# Mutating a nanobody against RNA polymerase subunit Rpo6

The target is Rpo6, a small subunit of DNA-directed RNA polymerase.

Target sequence: MWPTDRLTRFEVARIVGARALQIALGAPVLVKLKKGEKFNPIELAKREFMEGIVPITVKRPLPTGEKVVIDIKKAIKNWIKEYGSL

Starting nanobody (VHH): QVQLVESGGGLVQAGGSLRLSCTASGYSIEILGGAWYRQAPGKERELVAAIFDDGRTIYADSVKGRFTISRDNTKNTVSLQMDSLKPEDTAVYYCNAVVFYLRTGNLGLFWGQGTQVTVSS

In silico complex, binder last:
């Protein structure tokens, strides 16, 4: 059974990267910019990830071609416990 | 540092086609997603098309059905096929891409320097 409550380092980079592109394209940012903070889509996407704010369903392709839905909130909590940050 | 190098611009007659390419130069990198923007003189830069890591695409209404964005990670390239070109497509086209550094796991967001597309009537 594939662990749906954990993400690899590469999966996290892909999630954050995809969200950073959305932000760069003009999508609303889901965290509040700090006073004086420069607009940086990658850093904003990282903060959204760390706060558990993921605006999309994340699916993992299996070797069979099937996709499983990731329990993203649990996966982020597990990431933070194991790695602390991005 | 990664550089995005655009190519494929030029002068073309209305109804013609061009293919723009945006290639990421760098060591051990992968393009996770990218976009093409354009800016005509006196106008604000506008999104033309984007492609995400999962292959999903979006297009500006003005180019739907005429333009196709694609990605080739074996060449670290994002391309824009532009068919049925109109004079209003005349602009400088810019590539914007998210790059993944395979050795470090870091991300970068980069812009190309732009390539001119001119469509004559």

The site is a helical surface comprising target residues R9, F10, A13, R14, V16, G17, A18, L21, Q22, A24, L25, P41 and I42. Numbering runs sequentially along each chain and follows no antibody scheme. All structures and binding effects here are inferred by computation, not observed.

Every mutation is in the binder, and each variant is built on and compared with the incumbent, the best design so far.

## L32E

L32E, in CDR1, ranks far worse, and the starting design remains the incumbent. The leucine packs against target R14, whereas the glutamate variant has no reliable pose. An acid might seem a natural partner for arginine, but binder E30 and D53 already form salt bridges with it. Position 32 may instead need to cover the nonpolar part of that side chain.

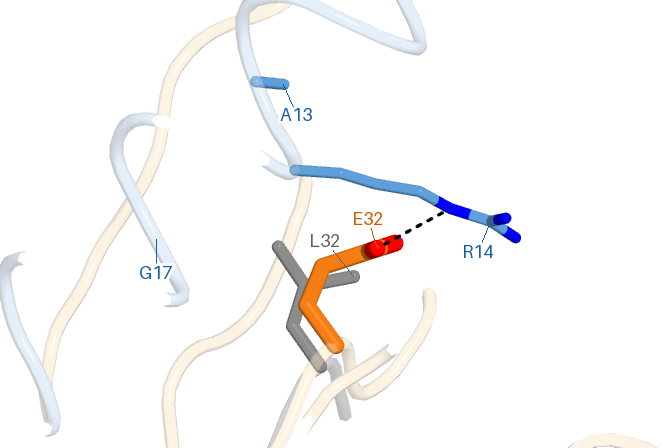
L32E near target A13, R14 and G17, with the old side chain in gray, the new one in orange and target residues in blue. Dashes in these pictures mark polar contacts in a single prediction; the text follows the consensus of the predictions, so the two can differ.

## L32F

L32F is predicted to destabilize the complex severely and is dropped. Leucine's contact with target R14 gives way to an uncertain placement of the whole binder. Phenylalanine is still hydrophobic, so this position probably selects for size and shape as well.

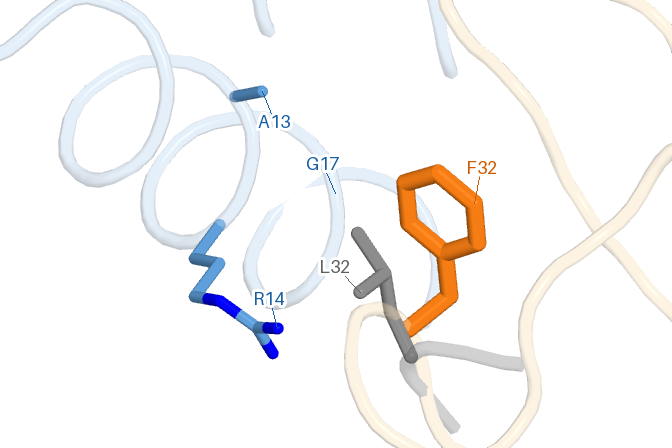
L32F laid onto the earlier design's pose, beside target A13, R14 and G17.

## L109F

With L109F in CDR3, the ranking is essentially unchanged and the incumbent stays. Leucine rests on target P41 and I42; phenylalanine keeps both and also reaches A24. This nonpolar patch appears to have room for a ring, though the extra contact brings no evident gain.

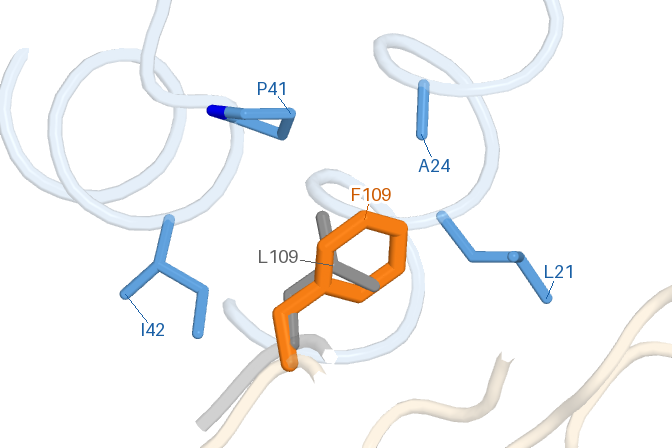
L109F with target L21, A24, P41 and I42.

## F52L + L109S

F52L + L109S is far inferior by the score and is not kept. In the incumbent, CDR2 residue F52 lies across target L21, Q22 and L25, while binder L109 covers P41 and I42. The variant has no convincing pose. Both mutations remove nonpolar surface, and this pair alone cannot show which matters.

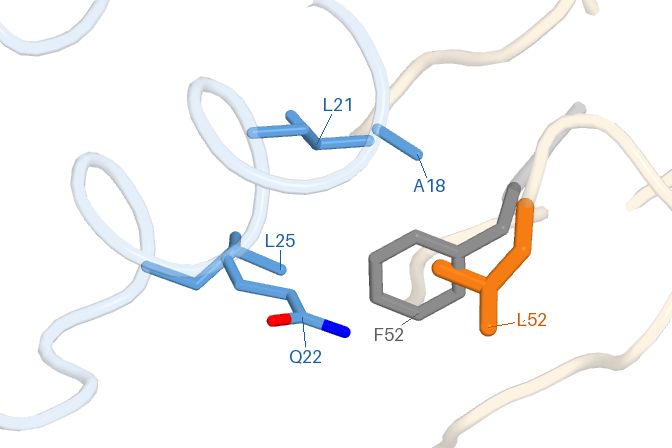
F52L laid onto the earlier design's pose, near target A18, L21, Q22 and L25.

## A35L + G108S

A35L + G108S ranks far lower and is discarded. CDR1 residue A35 only grazes target L25, and CDR3 residue G108 does the same at I42. With both enlarged, the binder cannot be placed with confidence. Crowding or lost backbone freedom could be responsible, but the two effects are not separated.

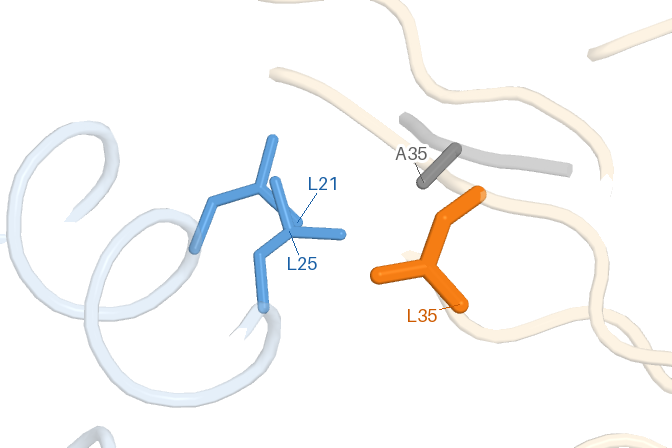
A35L, from the A35L + G108S variant, beside target L21 and L25.

## F52L

F52L alone is predicted to stabilize the complex and becomes the incumbent. Leucine keeps the contact with target L21 but gives up the ring's contacts with Q22 and L25. Elsewhere, binder L32 gains target G17, and framework Y37 stops packing on L25. The smaller side chain may let the binder settle differently against the helix. This result also points to L109S as the damaging part of the earlier pair.

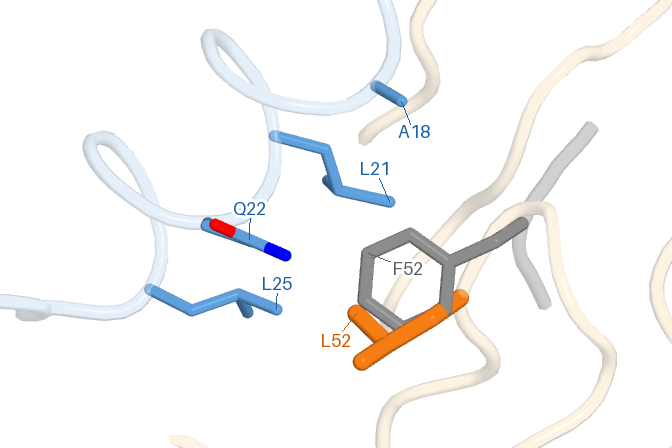
F52L with target A18, L21, Q22 and L25.

## I58N + L109A

I58N + L109A is expected to hurt badly, so the incumbent stands. CDR2 residue I58 makes only glancing contact with target L25, while binder L109 sits on P41 and I42. No dependable pose remains after mutation. Alanine is plausibly too short to cover that patch, although I58N may contribute.

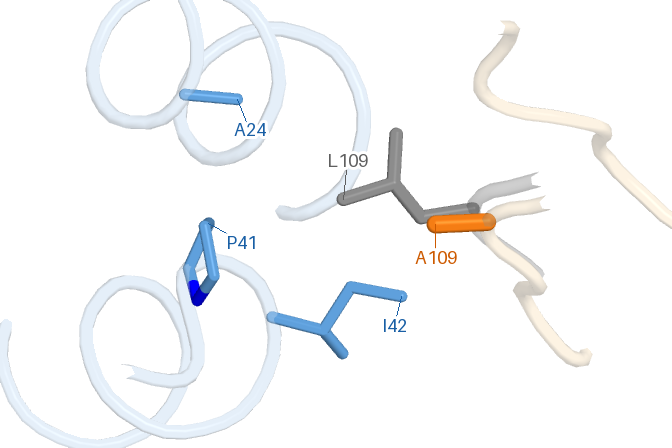
L109A, from the I58N + L109A variant, near target A24, P41 and I42.

## L109K

L109K ranks much worse and is set aside. Leucine's packing on target P41 and I42 is replaced by an unresolved binding pose. Lysine has ample length, but its charged tip finds no partner in either residue. Together with the serine, alanine and phenylalanine variants, this suggests a need for substantial nonpolar bulk.

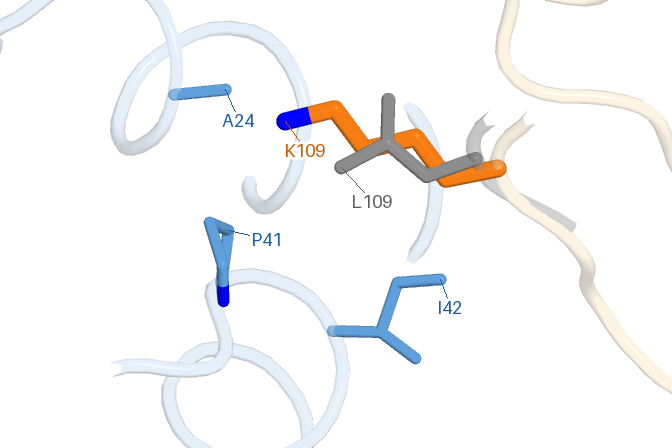
L109K beside target A24, P41 and I42.

## V98Q

V98Q, in CDR3, is predicted to destabilize the complex greatly and is not carried forward. Valine packs on target G17 and L21, while the glutamine variant has no trustworthy pose. Glycine leaves the helix surface open to close approach by a compact hydrophobe. A longer amide probably fits poorly there and is costly to bury without hydrogen bonds.

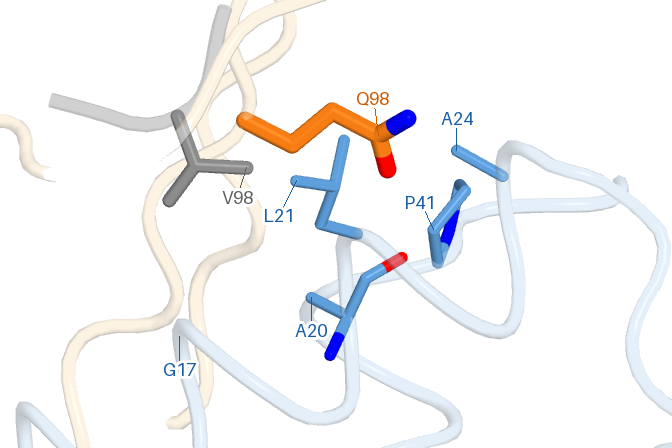
V98Q laid onto the earlier design's pose, with target G17, A20, L21, A24 and P41.

## G108P

The G108P variant ranks far below the incumbent, which is retained. Glycine merely brushes target I42, and with proline the binding pose is uncertain. So slight a contact does not explain the loss. Proline restricts the backbone and may disturb how CDR3 presents its neighbors, L107 and L109.

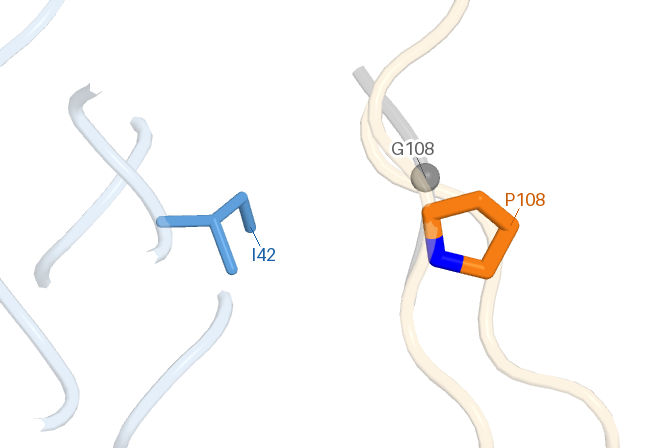
G108P next to target I42.

## E30I + L102R

E30I + L102R is superior by the score and becomes the incumbent. In CDR1, position 30 trades a salt bridge with target R14 for packing on F10. In CDR3, L102 only skims F10, and the arginine replacing it makes no persistent target contact. Covering an aromatic ring with isoleucine may be worth more than the lost ion pair, and an exposed arginine suits water. Neither mutation is tested alone, so the gain belongs to the pair.

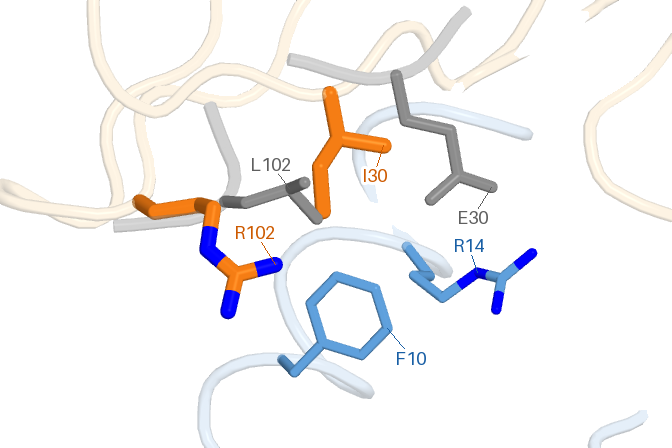
E30I + L102R with target F10 and R14.

## G33D + A50V

G33D + A50V is expected to hurt substantially and is rejected. CDR1 residue G33 lightly touches target L21, and CDR2 residue A50 packs on L25. The variant yields no credible pose. Aspartate brings charge near a leucine, and valine adds branching where a methyl group already makes contact; either could obstruct a close fit.

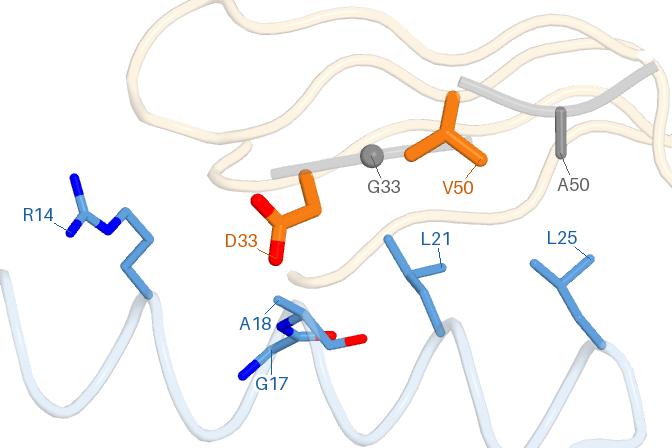
G33D + A50V near target R14, G17, A18, L21 and L25.

## G34R + F100L

G34R + F100L ranks much lower, leaving the incumbent in place. CDR1 residue G34 has marginal contact with target L21, and CDR3 residue F100 packs on F10 and A13. After mutation the pose is undetermined. A long, charged arginine may be hard to accommodate in place of glycine, but its effect cannot be separated from that of F100L.

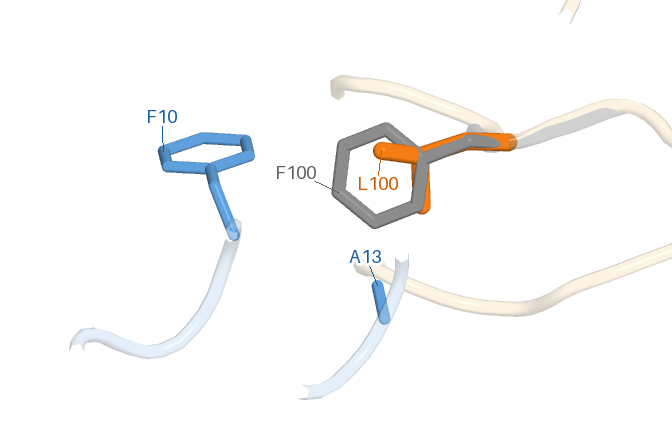
F100L, from the G34R + F100L variant, beside target F10 and A13.

## L32I + G108Y

L32I + G108Y is markedly inferior by the score and is not adopted. Binder L32 packs on target R14 and G17, whereas isoleucine keeps only G17. Tyrosine at 108, for all its size, still just grazes target I42, and the binder shifts its pose. Either altered branching at 32 or added bulk at 108 could drive the shift.

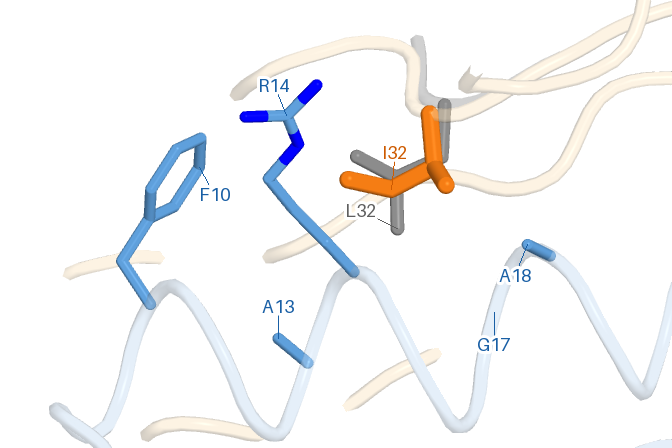
L32I, from the L32I + G108Y variant, with target F10, A13, R14, G17 and A18.

## L107Y + L109I

L107Y + L109I is predicted to destabilize the complex sharply, and the incumbent holds. In CDR3, L107 sits against target V16, G17 and I42, with binder L109 alongside on P41 and I42. The variant cannot be positioned reliably. Tyrosine may be too large for its niche, or isoleucine's branching close to the backbone may spoil the neighboring fit.

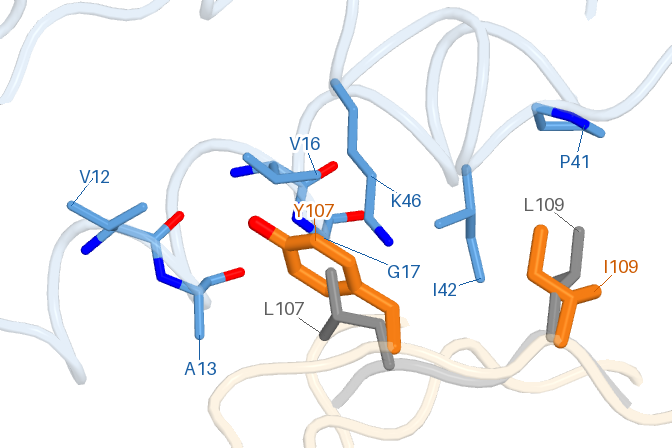
L107Y + L109I laid onto the earlier design's pose, near target V16, G17, P41 and I42.

## F100V

F100V ranks higher and takes over as the incumbent. Phenylalanine packs on target F10 and A13, while valine retains only F10. The contacts alone do not explain the gain, though a compact side chain may let CDR3 seat more comfortably. An aromatic ring appears unnecessary here, which casts suspicion on G34R in the earlier pair without clearing F100L.

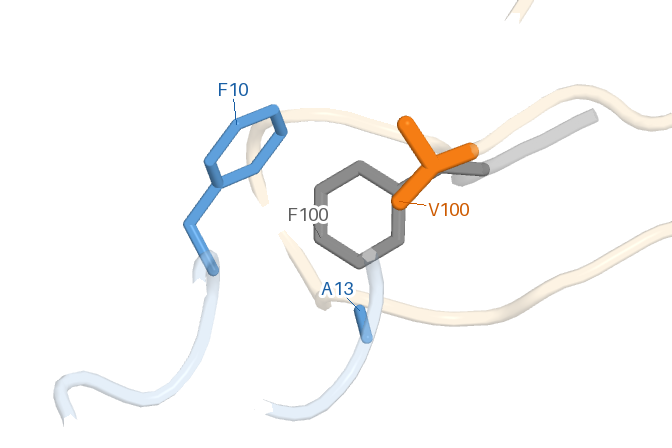
F100V with target F10 and A13.

## The final design

The best design overall carries E30I + F52L + F100V + L102R. It ranks far better than the start, and its predicted interface is moderately confident.

Final sequence: QVQLVESGGGLVQAGGSLRLSCTASGYSIIILGGAWYRQAPGKERELVAAILDDGRTIYADSVKGRFTISRDNTKNTVSLQMDSLKPEDTAVYYCNAVVVYRRTGNLGLFWGQGTQVTVSS

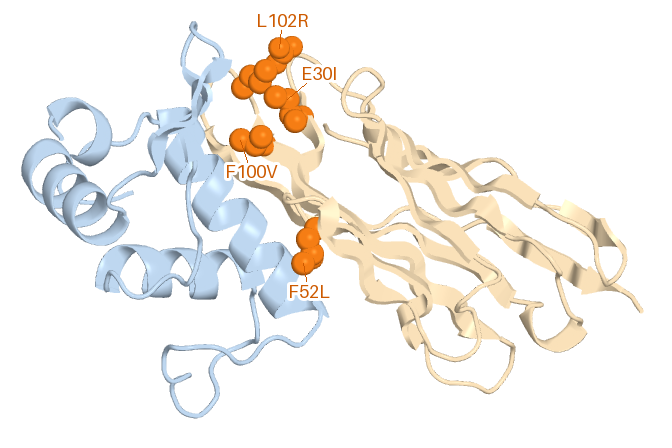
The whole final complex, with the target in pale blue, the binder in pale orange and side chains that differ from the start as orange spheres.

## What the predictions favor against Rpo6

The predictions favor a mostly aliphatic binder surface fitted closely to the helices. Binder I30 and V100 cover target F10, L32 lies on R14 and G17, and V98 spans G17 and L21. Binder L52 also meets L21, while L47 and A50 pack on L25. Binder D53 touches A18 and keeps a salt bridge to R14, though it is never varied. In CDR3, L107 and L109 cover the patch formed by target V16, G17, P41 and I42.

Bigger side chains are not generally favored: leucine outranks phenylalanine at binder position 52, and valine outranks it at 100. Position 32 does best with leucine among the residues tried. Position 109 accepts leucine or phenylalanine, and appears to need that nonpolar bulk.

The results argue against polar or charged replacements at 32, 98 and 109, a ring at 32, and proline at 108. Enlarging G33, G34, A35, A50, L107 or G108 also looks risky, although that evidence comes mostly from paired mutations.